# A nanobody against an Ltp family lipoprotein

The starting design was a nanobody (VHH) of 126 residues, modelled in complex with an Ltp family lipoprotein from Lactococcus lactis subsp. cremoris.

Target sequence: MDGLTGNSLAQTKTAISYLYTGHMSKQGLYDQLTSEYGSQMTVDEANNAINRIDPLVNWNNLAILSAKSYRETGNLTGQALIDQLTSEYGSRFTPEQAQYGVLHIDDEVKSSAIWN

Starting nanobody: EVQLVESGGGLVQPGGSLRLSCAASGRTSSILSMAWFRQAPGQEREFVAGINLVEGITLYADSVRGRFTNSRDNSKNTLYLQMNSLRAEDTAVYYCAASTYGLNIGPVREEGFDYWGQGTLVTVSS

Folding the sequences together gives this model.
């Protein structure tokens, strides 16, 4: 009860919702949580929410899911897909995560695989 | 190679509603993000609302949150802005913008948008 009550629970649920809907990288999630156009969390609130879920999240599988979306809906392939996944204007995955996502893009990955 | 045409602007009383449309034509399959900006006379152009079309994430300026809603039709070639509870300070020329990136719109940057419409005027006055 003490670790996830009130605002802390709601903030953590918001972070989780973004992972499911946006297949976000850790940095992209932070950007959405702190944005004045998004969730408007303080830096501390966003970091706390992310820190709670970070060890449970499979960021490599999020990169796979994001790569699949940008190939299927965005018609991106090759370097354009890597650029979208890593760009500071775009998804902001690490280069290693983006390479992993593209390498495994044809693997069967379900939404539940965002968790370790 | 992408053209954006806004429509739906007009004169409306405070408290009223309008729906703006942005029709995209040309190489529309390359568009991965769209947004609305607005500019009042003598002011800098400001972000209103945006959407990443691949992942479906939408963001809103604080001044319009709860009053304006982005949506699109099933073709994804047309972006709508439903504007409710309009106020005098919403008076502006509204511009549609599009990008070939799936933008992270959290730190909104005009530089990420490659295509811009000509604008449609919204006037909120009694």
């Amino acid at each position: 009860m003490d670790g996830l009550t009130g605002n802390s629970l709601a903030q953590t649920k918001t972070a989780i919702s973004y992972l499911y809907t946006g297949h976000m990288s850790k940095q992209g999630l932070y950007d959405q949580l702190t944005s004045e156009y998004g969730s408007q969390m303080t830096v501390d609130e966003a970091n706390n929410a992310i820190n709670r879920i970070d060890p449970l999240v499979n960021w490599n599988n999020l990169a796979i899911l994001s790569a699949k979306s940008y190939r299927e809906t965005g018609n991106l392939t090759g370097q354009a897909l890597i650029d979208q996944l890593t760009s500071e204007y775009g998804s902001r995955f690490t280069p290693e995560q983006a390479q992993y996502g593209v390498l495994h893009i044809d693997d069967e990955v379900k939404s539940s695989a965002i968790w370790n | 190679e992408v053209q954006l045409v806004e429509s739906g602007g007009g004169l409306v009383q405070p408290g009223g509603s309008l729906r703006l449309s942005c029709a995209a034509s040309g190489r529309t399959s390359s568009i991965l993000s769209m947004a609305w900006f607005r500019q009042a006379p003598g002011q800098e152009r400001e972000f209103v609302a945006g959407i990443n079309l691949v992942e479906g994430i939408t963001l809103y300026a604080d001044s319009v949150r709860g009053r304006f809603t982005n949506s699109r039709d099933n073709s994804k070639n047309t972006l709508y802005l439903q504007m409710n509870s309009l106020r005098a300070e919403d008076t502006a020329v509204y511009y549609c913008a599009a990008s070939t990136y799936g933008l992270n719109i959290g730190p909104v940057r005009e530089e990420g948008f490659d295509y811009w419409g000509q604008g449609t005027l919204v006037t909120v006055s009694s």

Residues are numbered sequentially along each chain, not by an antibody scheme. The nanobody used all three CDR loops and part of its framework. L32 of CDR1 and V54 and E55 of CDR2 gathered around target Y70, to which nanobody N52 made a hydrogen bond. Target Y37 lay against nanobody F47, L59, A61 and V108. CDR3 reached from target Q84 and the loop bearing Y89 across to target D31 and S35.

Each variant was made from the best design so far, called the parent, and compared with it. All structures and effects described here came from computation, and none was measured in the laboratory.

## The surface around target Y70 and Q84

The first variant, L32Y+Y101I, altered CDR1 and CDR3 together and was predicted to weaken binding greatly. In the parent, L32 rested on target Y70, G74 and L76, while Y101 lay against target Q84 and S87. The variant could not be placed reliably on the target, so its contacts were unknown. A tyrosine may have been too large for the leucine's site, or isoleucine may have been a poor substitute for a flat ring, but the effects could not be separated.

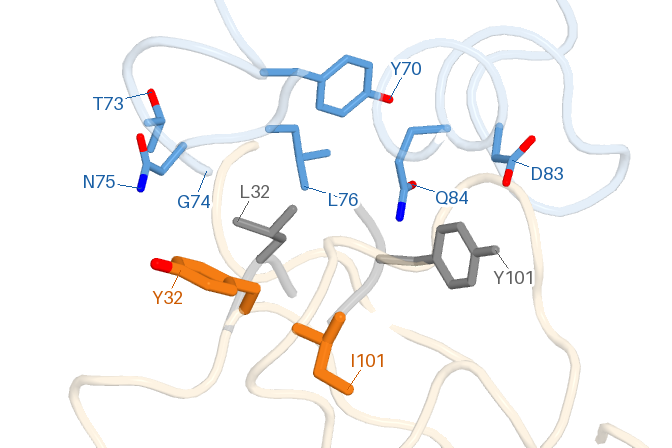
L32Y+Y101I near target Y70, G74, L76 and Q84, with old side chains in gray, new ones in orange and target residues in blue. In every panel, a dashed line is a polar contact in that particular model; a bond that most other predictions lack is treated as absent in the text.

G102F+L103I, a pair of mutations in CDR3, also weakened predicted binding by a wide margin. The backbone of G102 had formed a hydrogen bond with target Q84, and L103 had leaned on target Y89. No dependable arrangement of the complex emerged afterward. The variant added a ring where there had been no side chain and moved a branch closer to the backbone next door, and either change could have disturbed the loop.

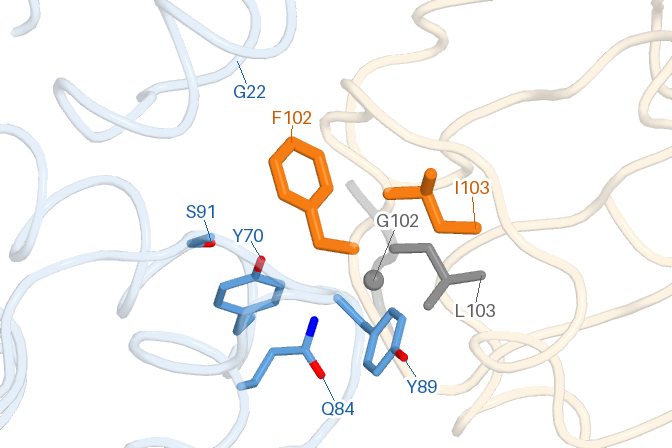
G102F+L103I, shown with target Y70, Q84 and Y89.

In CDR2, V54E was predicted to make binding much weaker. Valine had fitted against S69, Y70 and T73 on a target helix, whereas the glutamate variant had no trustworthy docked position. A carboxylate is costly to remove from water, and this uncharged patch probably offered too little in return.

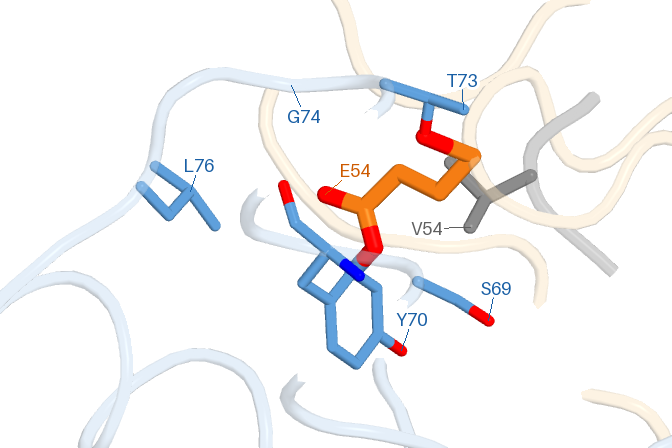
V54E beside target S69, Y70 and T73.

The neighbouring mutation L53W brought a large loss in predicted binding. Both leucine and tryptophan only grazed target T73, so the larger ring gained nothing locally. Elsewhere, nanobody L32 lost its hold on target G74 and L76, and nanobody N52 lost its hydrogen bond to target Y70. The added bulk appeared to displace nearby parts of the loops, which suggested that even a residue with little contact of its own could affect the fit.

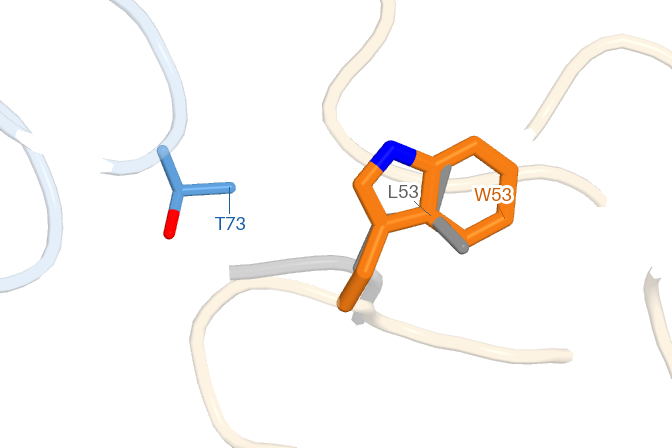
L53W next to target T73.

G102L changed the CDR3 glycine alone and was predicted to weaken binding severely. The parent's backbone hydrogen bond to target Q84 could not be traced in the variant, whose placement was too uncertain. Both substitutions at this position were consistent with a need for glycine, which permits close approach and backbone angles that other residues resist. The starting design remained the parent.

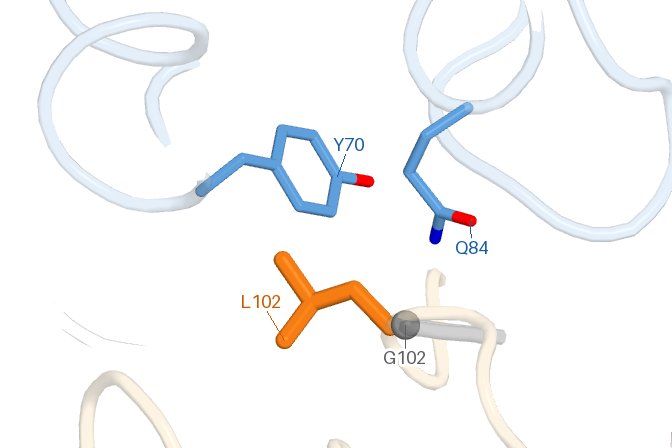
G102L with target Y70 and Q84.

## The target loops bearing Y37 and Y89

At the end of CDR2, L59K was predicted to weaken binding. Leucine had lain against target Y37, and lysine kept that contact, so the contacts alone did not explain the loss. A flexible chain ending in a charge may simply have covered the aromatic ring less well than a branched hydrocarbon.

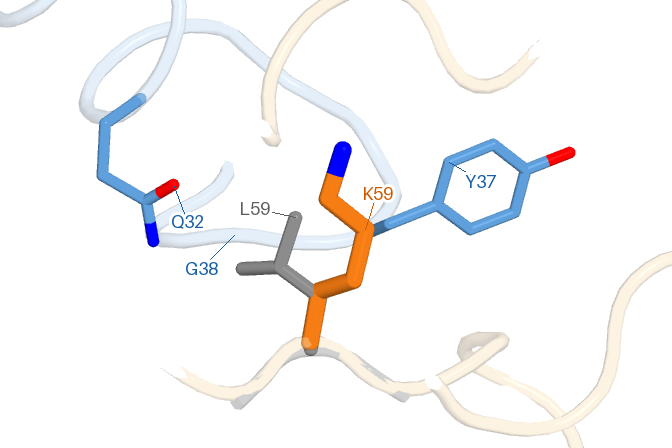
L59K near target Q32, Y37 and G38.

Predicted binding also fell with L103V in CDR3. Leucine had reached target Y89, but valine, shorter by one carbon, scarcely met it. A new contact between nanobody I105 and target G28 evidently did not compensate. Either the shorter reach or the branching next to the backbone could have been responsible, and leucine was retained.

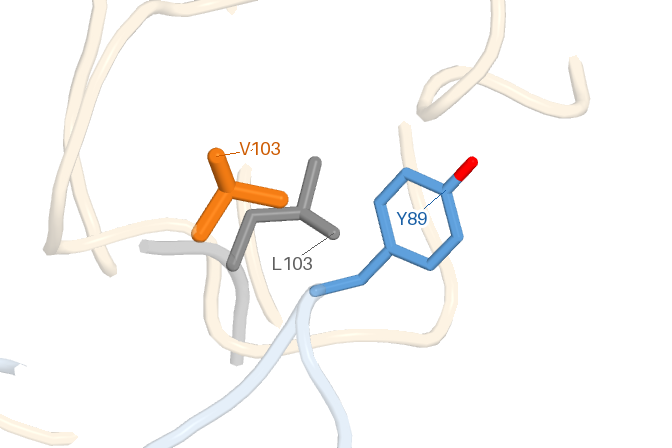
L103V beside target Y89.

Further along CDR3, I105A was predicted to strengthen binding. Isoleucine had only brushed target Q32 and Y37, whereas alanine settled against Q32. That a smaller residue made the closer contact suggested that isoleucine had been holding the loop away from the surface. The gain came even though nanobody L103 no longer rested on target Y89. This variant became the parent.

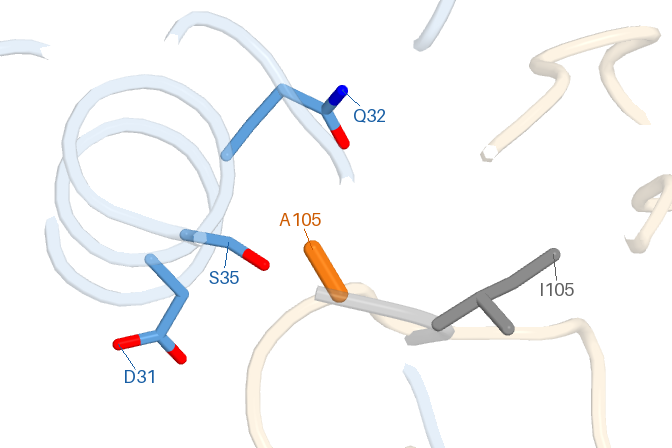
I105A with target D31, Q32 and S35.

## The patch between target H23 and Y70

Added to the I105A parent, E55F in CDR2 strengthened predicted binding further. In that parent, glutamate had touched target G22 and Y70 and formed a hydrogen bond with target H23. Phenylalanine gave up the hydrogen bond but spread across target G22, H23, S69 and Y70, while nanobody I57 lost contact with target G22 and M24. A broad nonpolar ring probably suited a surface of exposed backbone and aromatic side chains better than a partly buried charge did. E55F was carried forward with I105A.

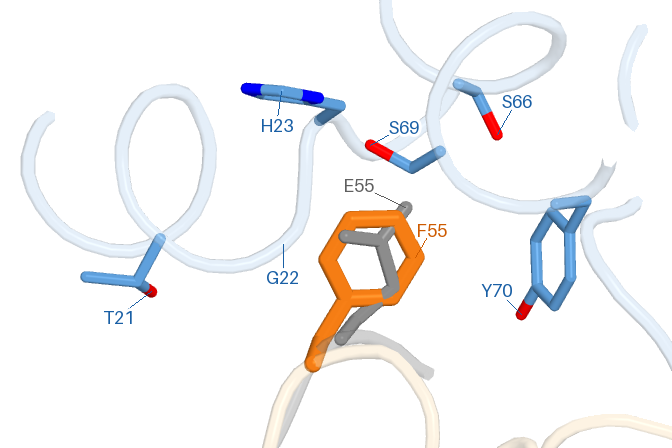
E55F among target G22, H23, S69 and Y70.

## CDR3 between target D31 and Y89

Y101F left predicted binding essentially unchanged. In the parent, tyrosine lay on target Q84, S87 and Y89, and phenylalanine kept these contacts while also meeting target D83 and G90. The hydroxyl group thus seemed dispensable, with the ring doing the work in both cases. The wider contact brought no clear advantage, and the parent kept its tyrosine.

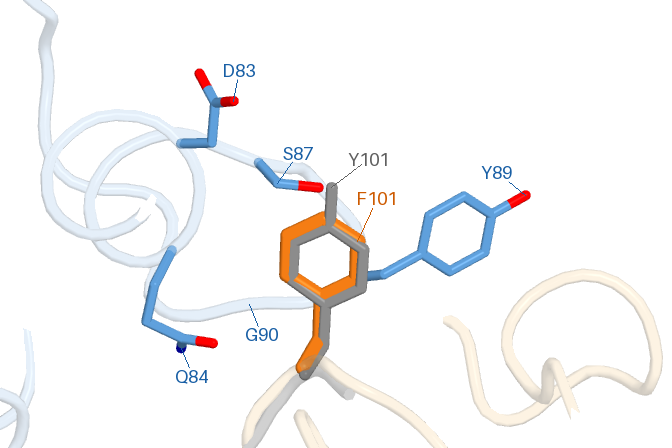
Y101F against target D83, Q84, S87, Y89 and G90.

G106S was likewise predicted to have little effect on binding. Glycine had been at the edge of contact with target D31, and serine rested against it. Unlike the large residues tried at nanobody position 102, this small addition was tolerated, but it was not adopted.

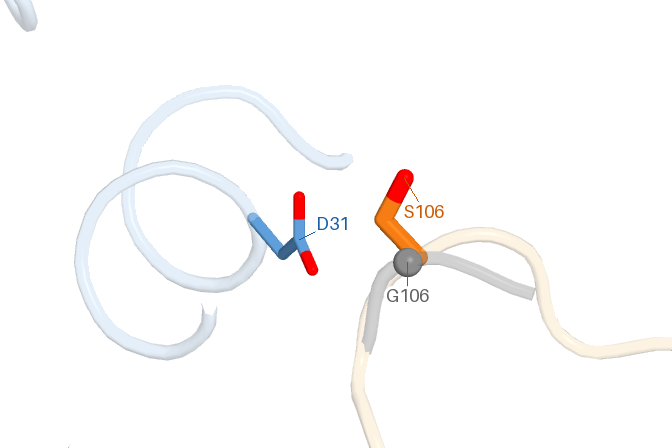
G106S next to target D31.

With A105K, binding was predicted to weaken sharply. Alanine had sat on target Q32, and in this parent its backbone also formed a hydrogen bond with target S35. Lysine lost these interactions and lay against target D31 instead, with its positive charge close to that of target R92. The disturbance spread to the other loops: nanobody L32 exchanged target G74 and L76 for Q84, and the hydrogen bond from nanobody N52 to target Y70 disappeared. Both excess length and charge repulsion were plausible causes.

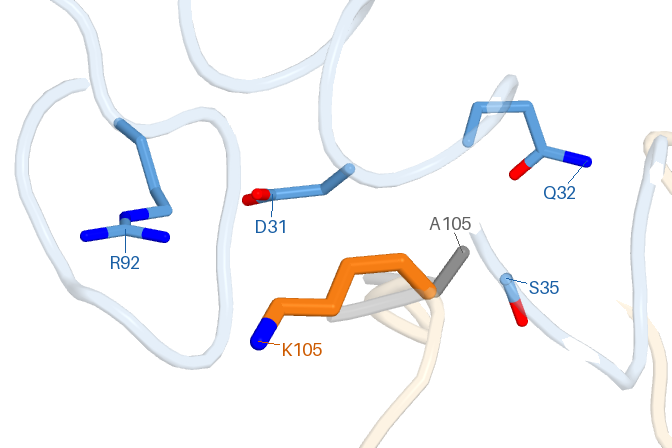
A105K with target D31, Q32, S35 and R92.

The CDR3 pair S99G+P107S was predicted to strengthen binding. Position 99 had no consistent contact with the target as either serine or glycine. P107, which had touched target D31 in the starting design, had no stable partner in this parent. Serine in its place formed a hydrogen bond with the backbone of target E88 and lay against target Y89, and nanobody Y101 gained contact with target D83. The new interactions at position 107 offered one explanation, but glycine at 99 could also have helped by letting the loop rearrange, and neither mutation was tried alone. Both joined the parent.

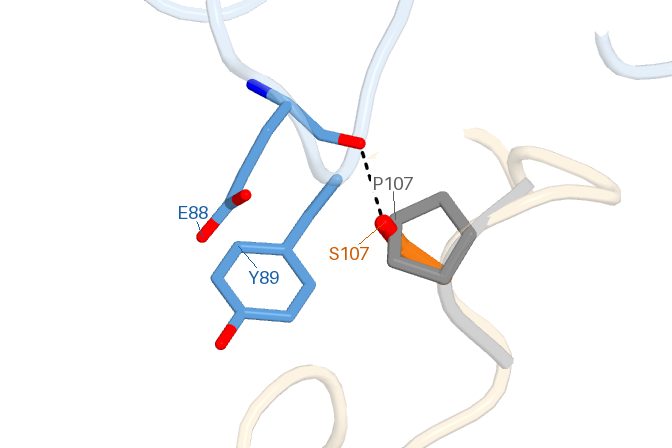
P107S beside target E88 and Y89.

A105Y, made in this new parent, caused a steep drop in predicted binding. Tyrosine kept the alanine's contact with target Q32 and extended to target M24, but the backbone hydrogen bond to target S35 was lost. So were the hydrogen bonds from nanobody R65 to the backbone of target Y37 and from nanobody R109 to target Y89. Isoleucine, lysine and tyrosine differ widely in chemistry, yet each fared worse than alanine, which pointed to size as their shared difficulty.

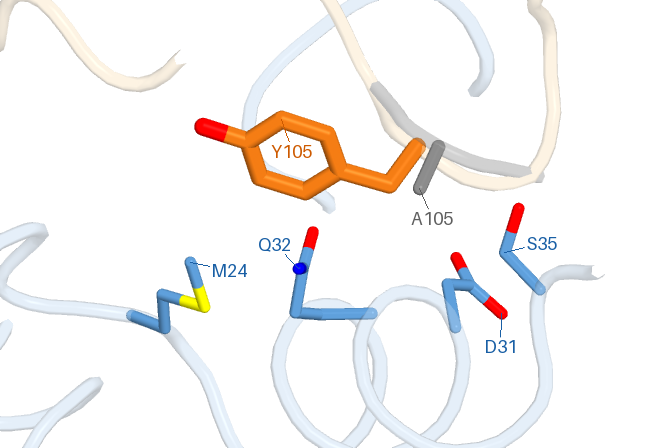
A105Y near target M24, D31, Q32 and S35.

N104Q made no appreciable difference to predicted binding. Asparagine had formed hydrogen bonds with target D31 and the backbone of target G90 while touching target Y89. The longer glutamine bonded to the backbone of target E88 instead and rested on G90. Nanobody Y101 also gained contact with target G90, whereas nanobody R109 lost its packing and hydrogen bond with target Y89. One polar network seemed to have been traded for another of similar worth, and asparagine stayed.

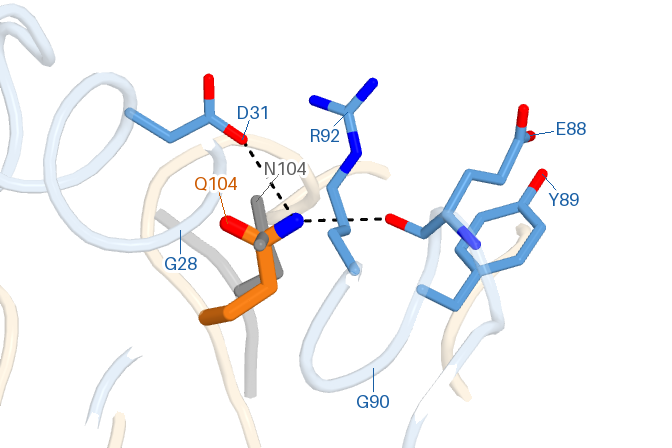
N104Q with target D31, E88, Y89 and G90.

## The interface as a whole

The best design was E55F+S99G+I105A+P107S. It was predicted to bind far more strongly than the starting nanobody, and its interface was modelled with confidence.

Final nanobody: EVQLVESGGGLVQPGGSLRLSCAASGRTSSILSMAWFRQAPGQEREFVAGINLVFGITLYADSVRGRFTNSRDNSKNTLYLQMNSLRAEDTAVYYCAAGTYGLNAGSVREEGFDYWGQGTLVTVSS

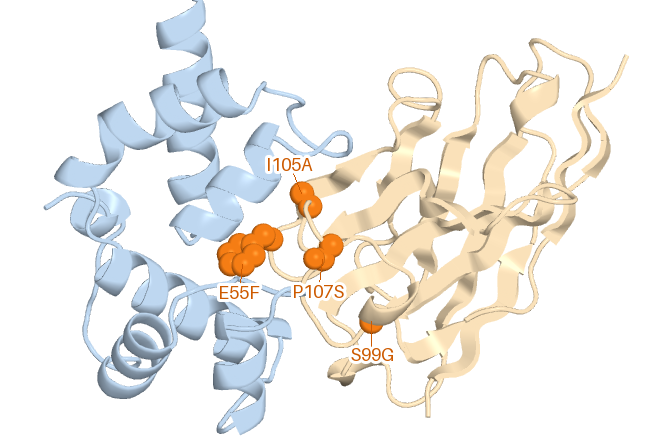
The final complex, with the target in pale blue, the nanobody in pale orange and the side chains that differ from the start as orange spheres.

The predictions favored a binder that engaged target Y70, Y37 and Y89 together. Around target Y70, this meant moderately sized nonpolar side chains at nanobody positions 32 and 54, a hydrogen bond from N52, and an aromatic ring at 55. Target Y37 was held by nanobody F47, L59, A61 and V108, with leucine preferred to lysine at 59. Nanobody Y60 and R65 supported this patch through hydrogen bonds to the target backbone, as did D62 by bonding to target Q40.

In CDR3, the models favored glycine at 102 and alanine at 105, small residues whose backbones reached target Q84 and S35. Either tyrosine or phenylalanine served at 101, and either asparagine or glutamine at 104. Glycine at 99 and serine at 107 were favored as a pair, with the serine joining nanobody R109 against target E88 and Y89, where the arginine made a salt bridge to the glutamate.

The changes to avoid, by these predictions, were added bulk at nanobody positions 53, 102 and 105, a negative charge at 54 and a positive one at 59. Shortening L103 was also unfavorable, at least in the starting design. Overall, the predictions favored nonpolar cover for the target's tyrosines and a CDR3 slim enough to bring its backbone close to the surface.